Recognition of a KaiB domain-containing protein by a nanobody

A protein surface that mixes hydrocarbon, backbone amides and carboxylates poses a chemical problem: a partner must cover the nonpolar parts while compensating any polar groups it deprives of water. One such site, formed from helix, strand and loop, lay on a KaiB domain-containing protein from Gammaproteobacteria.

The target sequence was: MTNKNTTPITISKNLLRLFVLGYTPIAKRAIENLNTVCNRSEISANYAFEVINLYDYPEYAEQEKIIATPLLIIKNKPSPMRLIGDLSNKDKVLEALIIGMLNYD

The starting nanobody was: EVQLVESGGRLVRTGGSLRLSCAASGFNFLFLNMGWFRQAPGKEREVVAAIRSSDNSATHASFVKGRFTISRDNAKNTVYLQMNSLKPEDTAVYYCAATFSPEIRRPDDYLYWGQGTQVTVSS

Predicted starting complex, target first:
């Protein structure tokens, strides 16, 4: 097969979204705690990350049924995992990220 | 906390080239969207180029029109701005910046800023 026209296999990453209502101290703690858990290359290589500030994107509150912030949403089957708060229980965060990796295509 | 250190700014002649570097630390670089901004005396800070962490897609301001290229080296936690065909109007302080926001074009979307590096293009 000489066909070099095939599209390279694109490795898509599971998108982590952390929803916040401003960059308050608790939001900053959540970001830093997530960074600590994602300091492992096998975790960070499988995820992309965004912070969604609901002041800038208020439509997400209704779309994602957000009633408390910070809220981390991890794509998962049969439904997304949702972690509320500053993510200080790092073992629980890590467990959720591993499950999300295993259940993402 | 994210820290950004720019380097590479100097005096160059019109038509010359220059490469700016920005070393990032204090956070997982794979999660940082990075941008280069500039501010000339008496002007507002403006985006020059930005690059996403998720897929390395880049955007460049129209005023650079293929003369500048942003790139990143994730192994070195470094973002670059290659500047070619420099003109006197490119004279400015250039800033490296980082954000987690999906919007990467406006200064207000960026949380972390370097101290800036002066680029001066002589006629």
């Amino acid at each position: 097969m000489t066909n070099k026209n095939t599209t390279p296999i694109t490795i898509s990453k599971n998108l982590l979204r952390l929803f916040v209502l401003g960059y308050t101290p608790i939001a900053k703690r959540a970001i830093e705690n997530l960074n600590t858990v994602c300091n492992r290359s096998e975790i960070s290589a499988n995820y992309a990350f965004e912070v969604i500030n609901l002041y800038d994107y208020p439509e997400y509150a209704e779309q994602e049924k957000i009633i408390a912030t910070p809220l981390l949403i991890i794509k998962n089957k049969p439904s997304p995992m949702r972690l509320i708060g500053d993510l200080s229980n790092k073992d629980k965060v890590l467990e959720a990220l591993i499950i999300g990796m295993l259940n993402y295509d | 906390e994210v820290q950004l250190v720019e380097s590479g700014g100097r005096l160059v002649r019109t038509g010359g080239s220059l490469r700016l570097s920005c070393a990032a630390s204090g956070f997982n670089f794979l999660f940082l969207n990075m941008g280069w901004f500039r501010q000339a005396p008496g002007k507002e800070r403006e985006v020059v180029a930005a690059i996403r962490s998720s897929d390395n897609s880049a955007t460049h301001a129209s005023f650079v029109k293929g003369r500048f290229t942003i790139s990143r080296d994730n192994a070195k936690n470094t973002v670059y701005l290659q500047m070619n065909s420099l003109k006197p109007e490119d004279t400015a302080v250039y800033y490296c910046a980082a954000t987690f926001s999906p919007e990467i074009r406006r200064p207000d979307d960026y949380l972390y800023w370097g101290q800036g590096t002066q680029v001066t293009v002589s006629s």

All structures and changes in binding were predicted rather than measured. Residues were numbered sequentially, without an antibody scheme, and each mutant was compared with the best design so far, the parent sequence.

Initially, Phe27, Asn28 and Phe31 of the nanobody's first binding loop, CDR1, met the target's helical region. In CDR3, Phe100 and Pro102 lay along the strand bearing target Val51 and Ile52.

Binding-wise, the Ser101Asp mutant was predicted to be improved. In CDR3, serine had only grazed target Val51, whereas aspartate, in a shifted pose, lay against target Tyr57 and hydrogen-bonded to it. These gains presumably outweighed repulsion from the target's nearby Asp56. This mutant became the parent sequence.

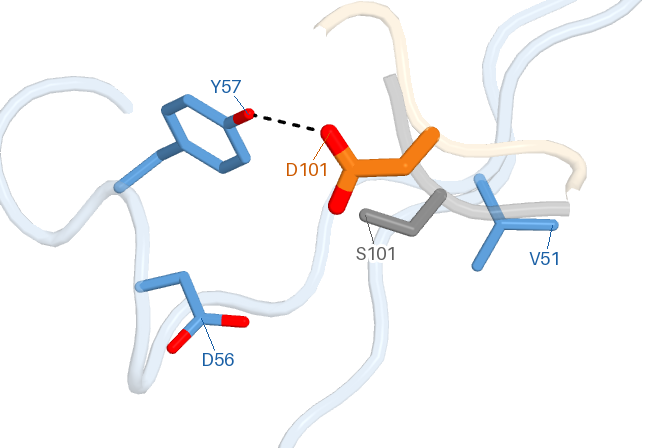
Ser101Asp is shown with the old side chain gray, the new one orange, and target Val51, Asp56 and Tyr57 blue. In every panel, a dashed line is a polar contact in that particular model; the discussion ignores those that don't recur across predictions.

Once Phe31Val was introduced, the nanobody became a far weaker binder in the model. The CDR1 ring had rested against target Cys38, Ser44, Tyr47 and Phe49, spanning helix and strand. No reliable pose emerged with valine, which was probably too small to cover that patch.

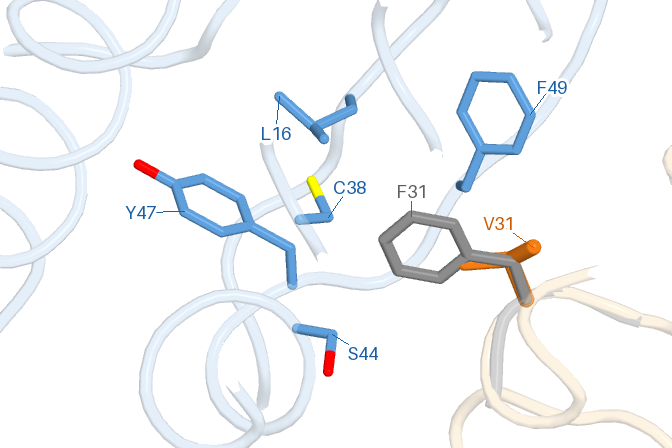
Phe31Val is overlaid on the earlier pose beside target Cys38, Ser44, Tyr47 and Phe49.

With Asn28Leu, predicted binding went down sharply. This CDR1 asparagine had formed hydrogen bonds with target Asn35, Ser44 and the backbone of Cys38. Leucine, similar in size, offered no side-chain donor or acceptor, which may explain why the mutant could not be placed with confidence.

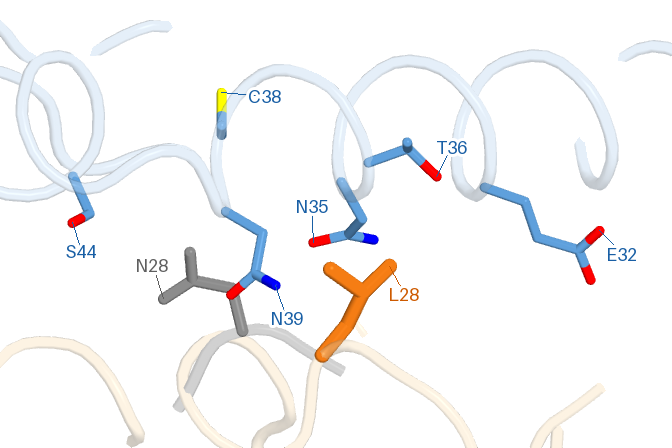
Asn28Leu is shown with target Asn35, Cys38 and Ser44.

The Asn28Thr/Leu111Val mutant was severely impaired in computed binding. In the parent sequence, Asn28 had supplied its hydrogen bonds and Leu111 of CDR3 had leaned on target Tyr23; the mutant had no dependable pose. Both replacements may have lacked reach, but their effects could not be separated.

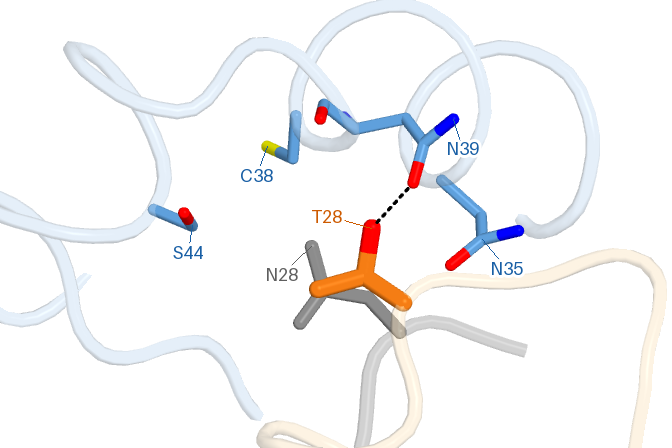
Asn28Thr appears beside target Asn35, Cys38 and Ser44.

Ser54Lys made the nanobody a much weaker predicted binder. The CDR2 serine had skirted target Lys13 and Ala48, and lysine only brushed target Ala48 and Glu50, forming no salt bridge. The pose shifted and binder Phe31 lost contact with target Tyr47, suggesting an indirect cost.

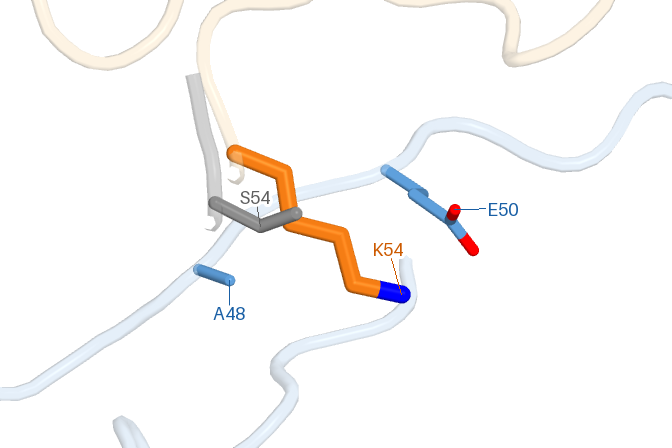
Ser54Lys is shown with target Ala48 and Glu50.

Modelled binding fell steeply with Glu103Trp. The CDR3 glutamate had scarcely reached target Tyr57, while tryptophan lay against both it and target Lys4. However, binder Pro102 lost target Tyr57, and binder Phe31 lost target Tyr47. The bulky indole apparently gained its contacts at the expense of existing packing.

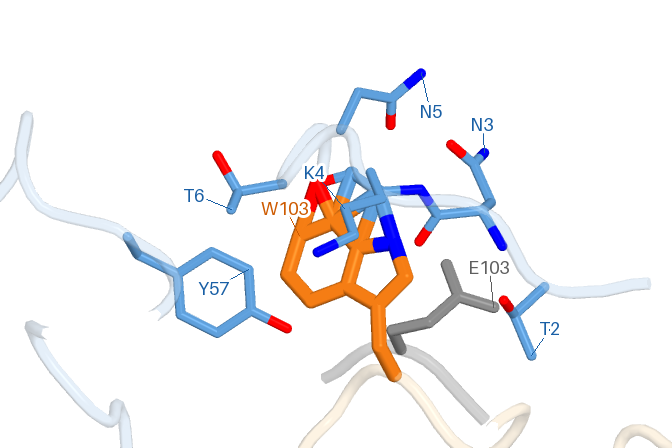
Glu103Trp appears with target Tyr57 and residues Thr2 to Thr6.

In predicted binding, the Leu30Arg mutant was essentially unchanged. A CDR1 contact with target Ala45 gave way to a positive charge near target Lys13. Long, flexible side chains may have let the two charges stay hydrated. The parent sequence was retained.

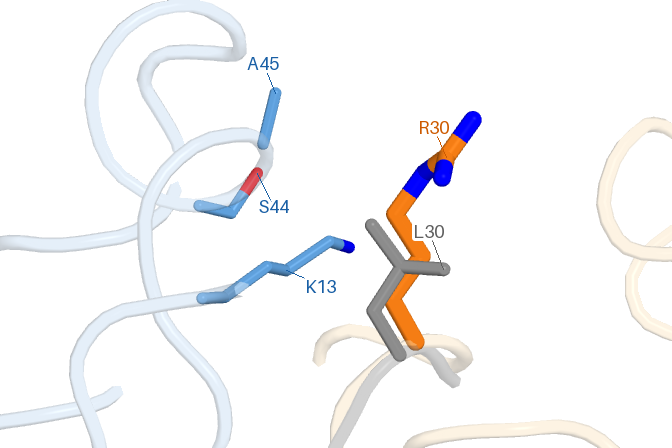
Leu30Arg is shown with target Lys13, Ser44 and Ala45.

Once Pro102Val was introduced, the nanobody became a tighter binder in the model. Valine kept proline's contacts with target Ile52 and Tyr57, added Glu50, and formed a main-chain hydrogen bond with target Val51, plausibly using the amide hydrogen that proline lacked. As the pose shifted, binder Asp101 moved its hydrogen bond from target Tyr57 to Tyr23, binder Glu103 bonded to Tyr57 instead, and binder Asn28 lost its bonds to target Asn35 and Cys38. The substitution was carried forward.

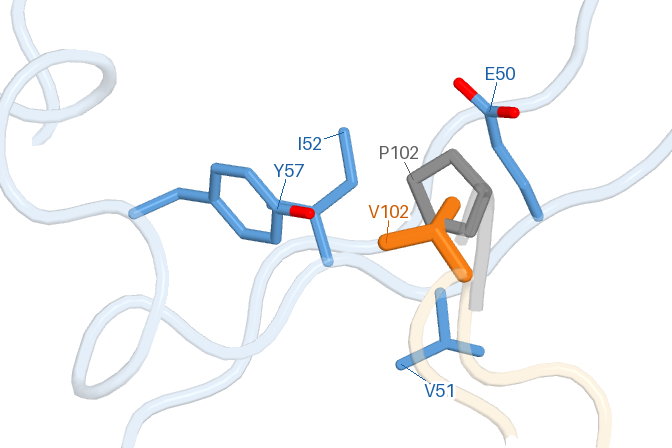
Pro102Val appears beside target Glu50, Val51, Ile52 and Tyr57.

With Asp101Asn, computed binding dropped sharply. Aspartate had rested on target Tyr23 and hydrogen-bonded to it, whereas asparagine only grazed target Tyr23, Val51 and Asp56. Binder Asn28 regained its bond to target Asn35, but this did not compensate. The carboxylate, a stronger acceptor than the amide, seemed worth its proximity to another negative charge.

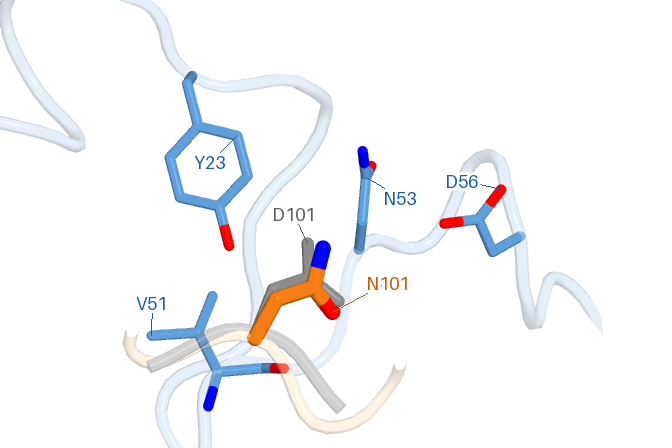
Asp101Asn is shown with target Tyr23, Val51 and Asp56.

The Ala58Thr mutant was about unchanged in modelled binding. Alanine in CDR2 had made no persistent contact, and threonine hardly reached target Asn3, although the pose moved. The position appeared peripheral, and the substitution was not kept.

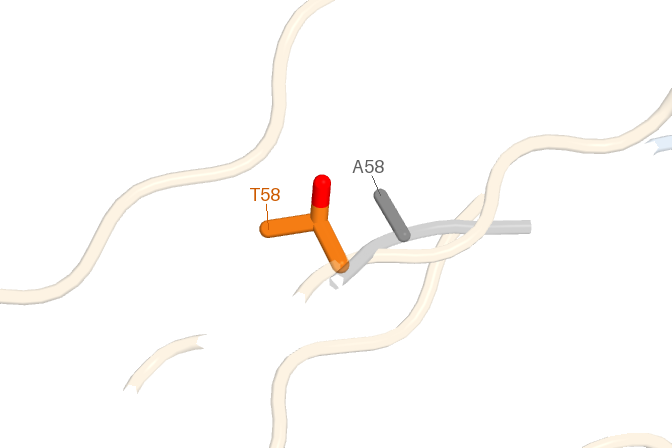
Ala58Thr is shown with no target residue close enough to draw.

Val102Leu turned the nanobody into a far weaker predicted binder. Leucine preserved the main-chain bond to target Val51 and the packing against Ile52 and Tyr57, but lost target Glu50. Valine's beta branching may have better suited an extended backbone; the single lost contact hardly explained so large an effect.

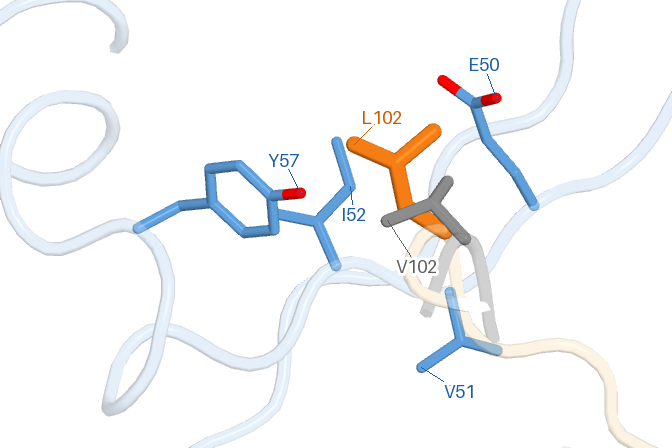
Val102Leu appears beside target Glu50, Val51, Ile52 and Tyr57.

Predicted binding went down with Arg106His. The CDR3 arginine had formed a salt bridge with target Asp56, while histidine found no lasting partner. Shorter and mostly uncharged at neutral pH, it was presumably a poor counterpart to this acidic loop residue.

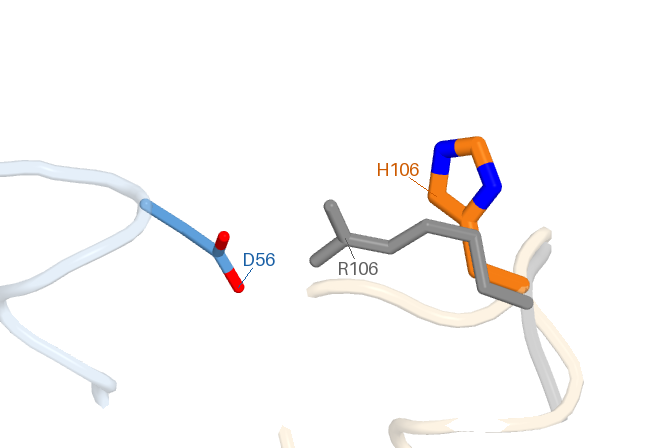
Arg106His is shown with target Asp56.

Binding-wise, the Phe27Trp/Phe100Pro mutant was computed to be improved. Phe27 had touched target Asn35 and Cys38; tryptophan covered target Ile31, Asn35 and Phe49 and hydrogen-bonded to Glu32. Proline gave up Phe100's contact with target Ile31 but kept Phe49, Val51 and the main-chain bond, which its carbonyl could still accept. The larger and smaller residues may have complemented each other, though neither could be credited alone. Both entered the parent sequence.

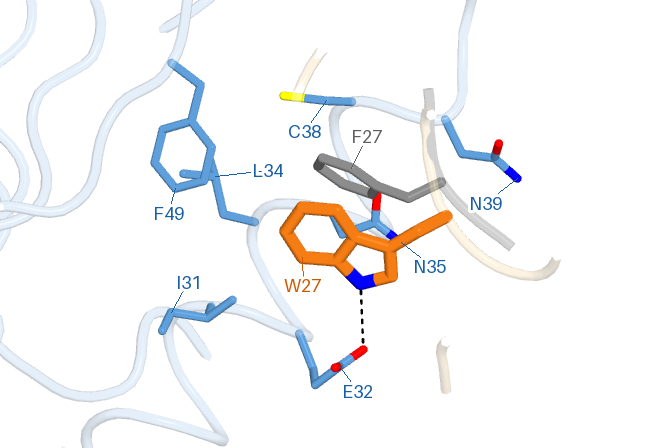
Phe27Trp appears among target Ile31, Glu32, Asn35, Cys38 and Phe49.

Once Pro100Val was introduced, the nanobody was expected to bind more weakly. Both residues touched target Phe49 and Val51 and made the same main-chain bond, so the contacts did not explain the difference. Proline's ring may have helped to hold CDR3 in a suitable shape.

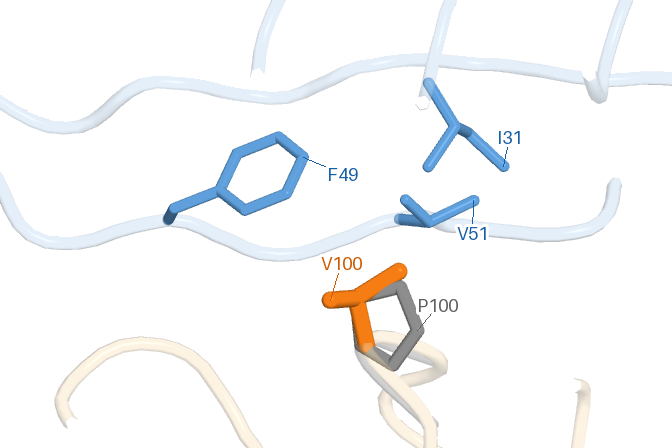
Pro100Val is shown with target Ile31, Phe49 and Val51.

With Phe31Lys/Asp101Glu, modelled binding fell greatly. Phe31 had covered target Cys38, Ser44 and Phe49, and Asp101 had engaged target Tyr23; the mutant had no trustworthy pose. Replacing the ring with a charge was a plausible cause, given Phe31Val, but the effect of lengthening the acid remained unknown.

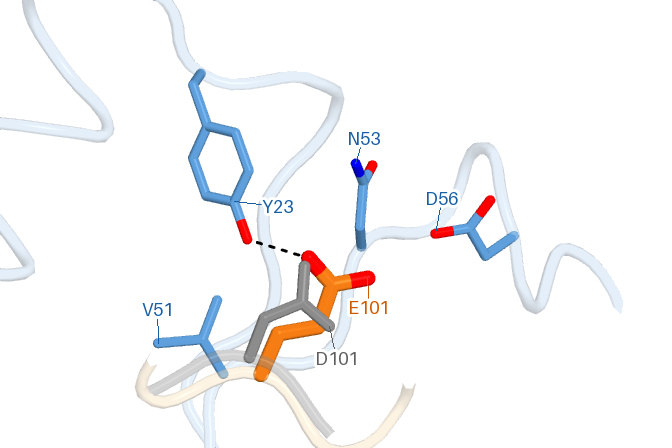
Asp101Glu appears beside target Tyr23, Val51, Asn53 and Asp56.

The Trp27Phe/Glu103Gly mutant was roughly unchanged in predicted binding. Phenylalanine kept target Ile31 and Asn35 but lost Phe49 and the bond to Glu32. Glutamate had lain against target Asp56 and Tyr57, hydrogen-bonding to the latter, which glycine only brushed. Either these contacts contributed little or the substitutions offset each other. The parent sequence stood.

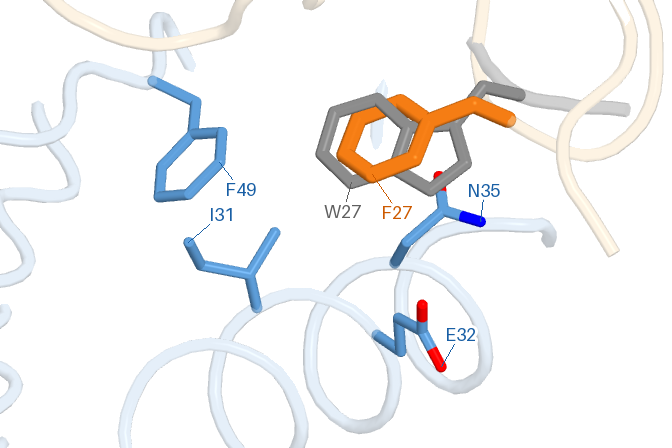
Trp27Phe is shown with target Ile31, Glu32, Asn35 and Phe49.

Val102Ile/Arg106Pro made the nanobody a much weaker binder in the model. Isoleucine retained valine's contacts, but proline abolished the salt bridge to target Asp56. In a shifted pose, binder Trp27 lost its bond to target Glu32, and binder Asn28 and Phe31 both lost target Ser44, although Phe31 gained target Ala48. The missing charge fitted the Arg106His result, but neither substitution was isolated.

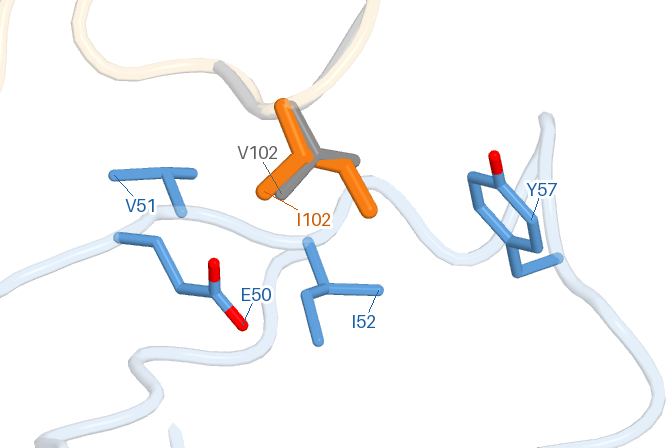
Val102Ile appears beside target Glu50, Val51, Ile52 and Tyr57.

Computed binding went down steeply with Pro100Glu. Proline had rested on target Phe49 and Val51, bonding to the latter's backbone, whereas the mutant could not be positioned reliably. Dehydrating a carboxylate against these nonpolar side chains was probably too costly.

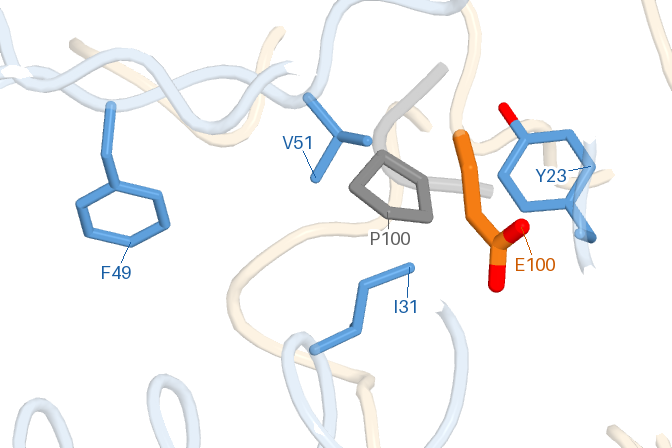
Pro100Glu is shown with target Tyr23, Ile31, Phe49 and Val51.

The best design of the series carried Phe27Trp/Phe100Pro/Ser101Asp/Pro102Val. It had a confidently modelled interface and ranked far above the start in predicted binding.

Its sequence was: EVQLVESGGRLVRTGGSLRLSCAASGWNFLFLNMGWFRQAPGKEREVVAAIRSSDNSATHASFVKGRFTISRDNAKNTVYLQMNSLKPEDTAVYYCAATPDVEIRRPDDYLYWGQGTQVTVSS

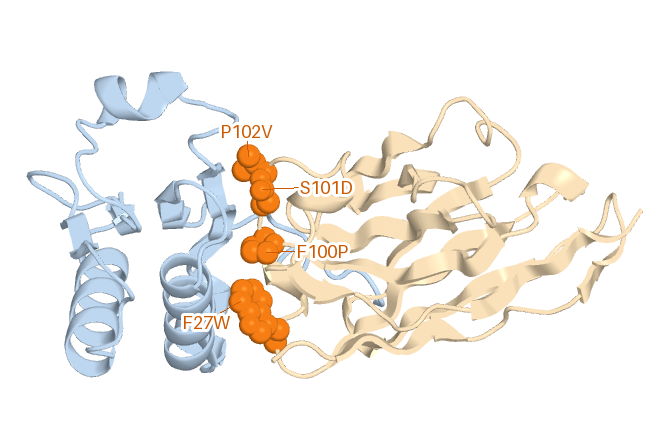
The final complex is shown with the target pale blue, the binder pale orange, and side chains differing from the start as orange spheres.

Overall, the predictions favored a binder that engaged this target through CDR1 and CDR3. At the helical region, they favored an aromatic ring at binder position 31 and asparagine's hydrogen-bonding amide at 28, with tryptophan or phenylalanine accommodated at 27. Along the strand, they favored compact nonpolar residues, proline at 100 and valine at 102, both bonded to the backbone of target Val51. At the target's loops, they favored binder Asp101 against Tyr23 and binder Arg106 opposite Asp56.

Binder positions 30 and 58 tolerated the substitutions tried. The predictions disfavored a small side chain at 31, leucine at 28 or 102, a negative charge at 100, loss of charge at 101 or 106, lysine at 54 and a bulky ring at 103.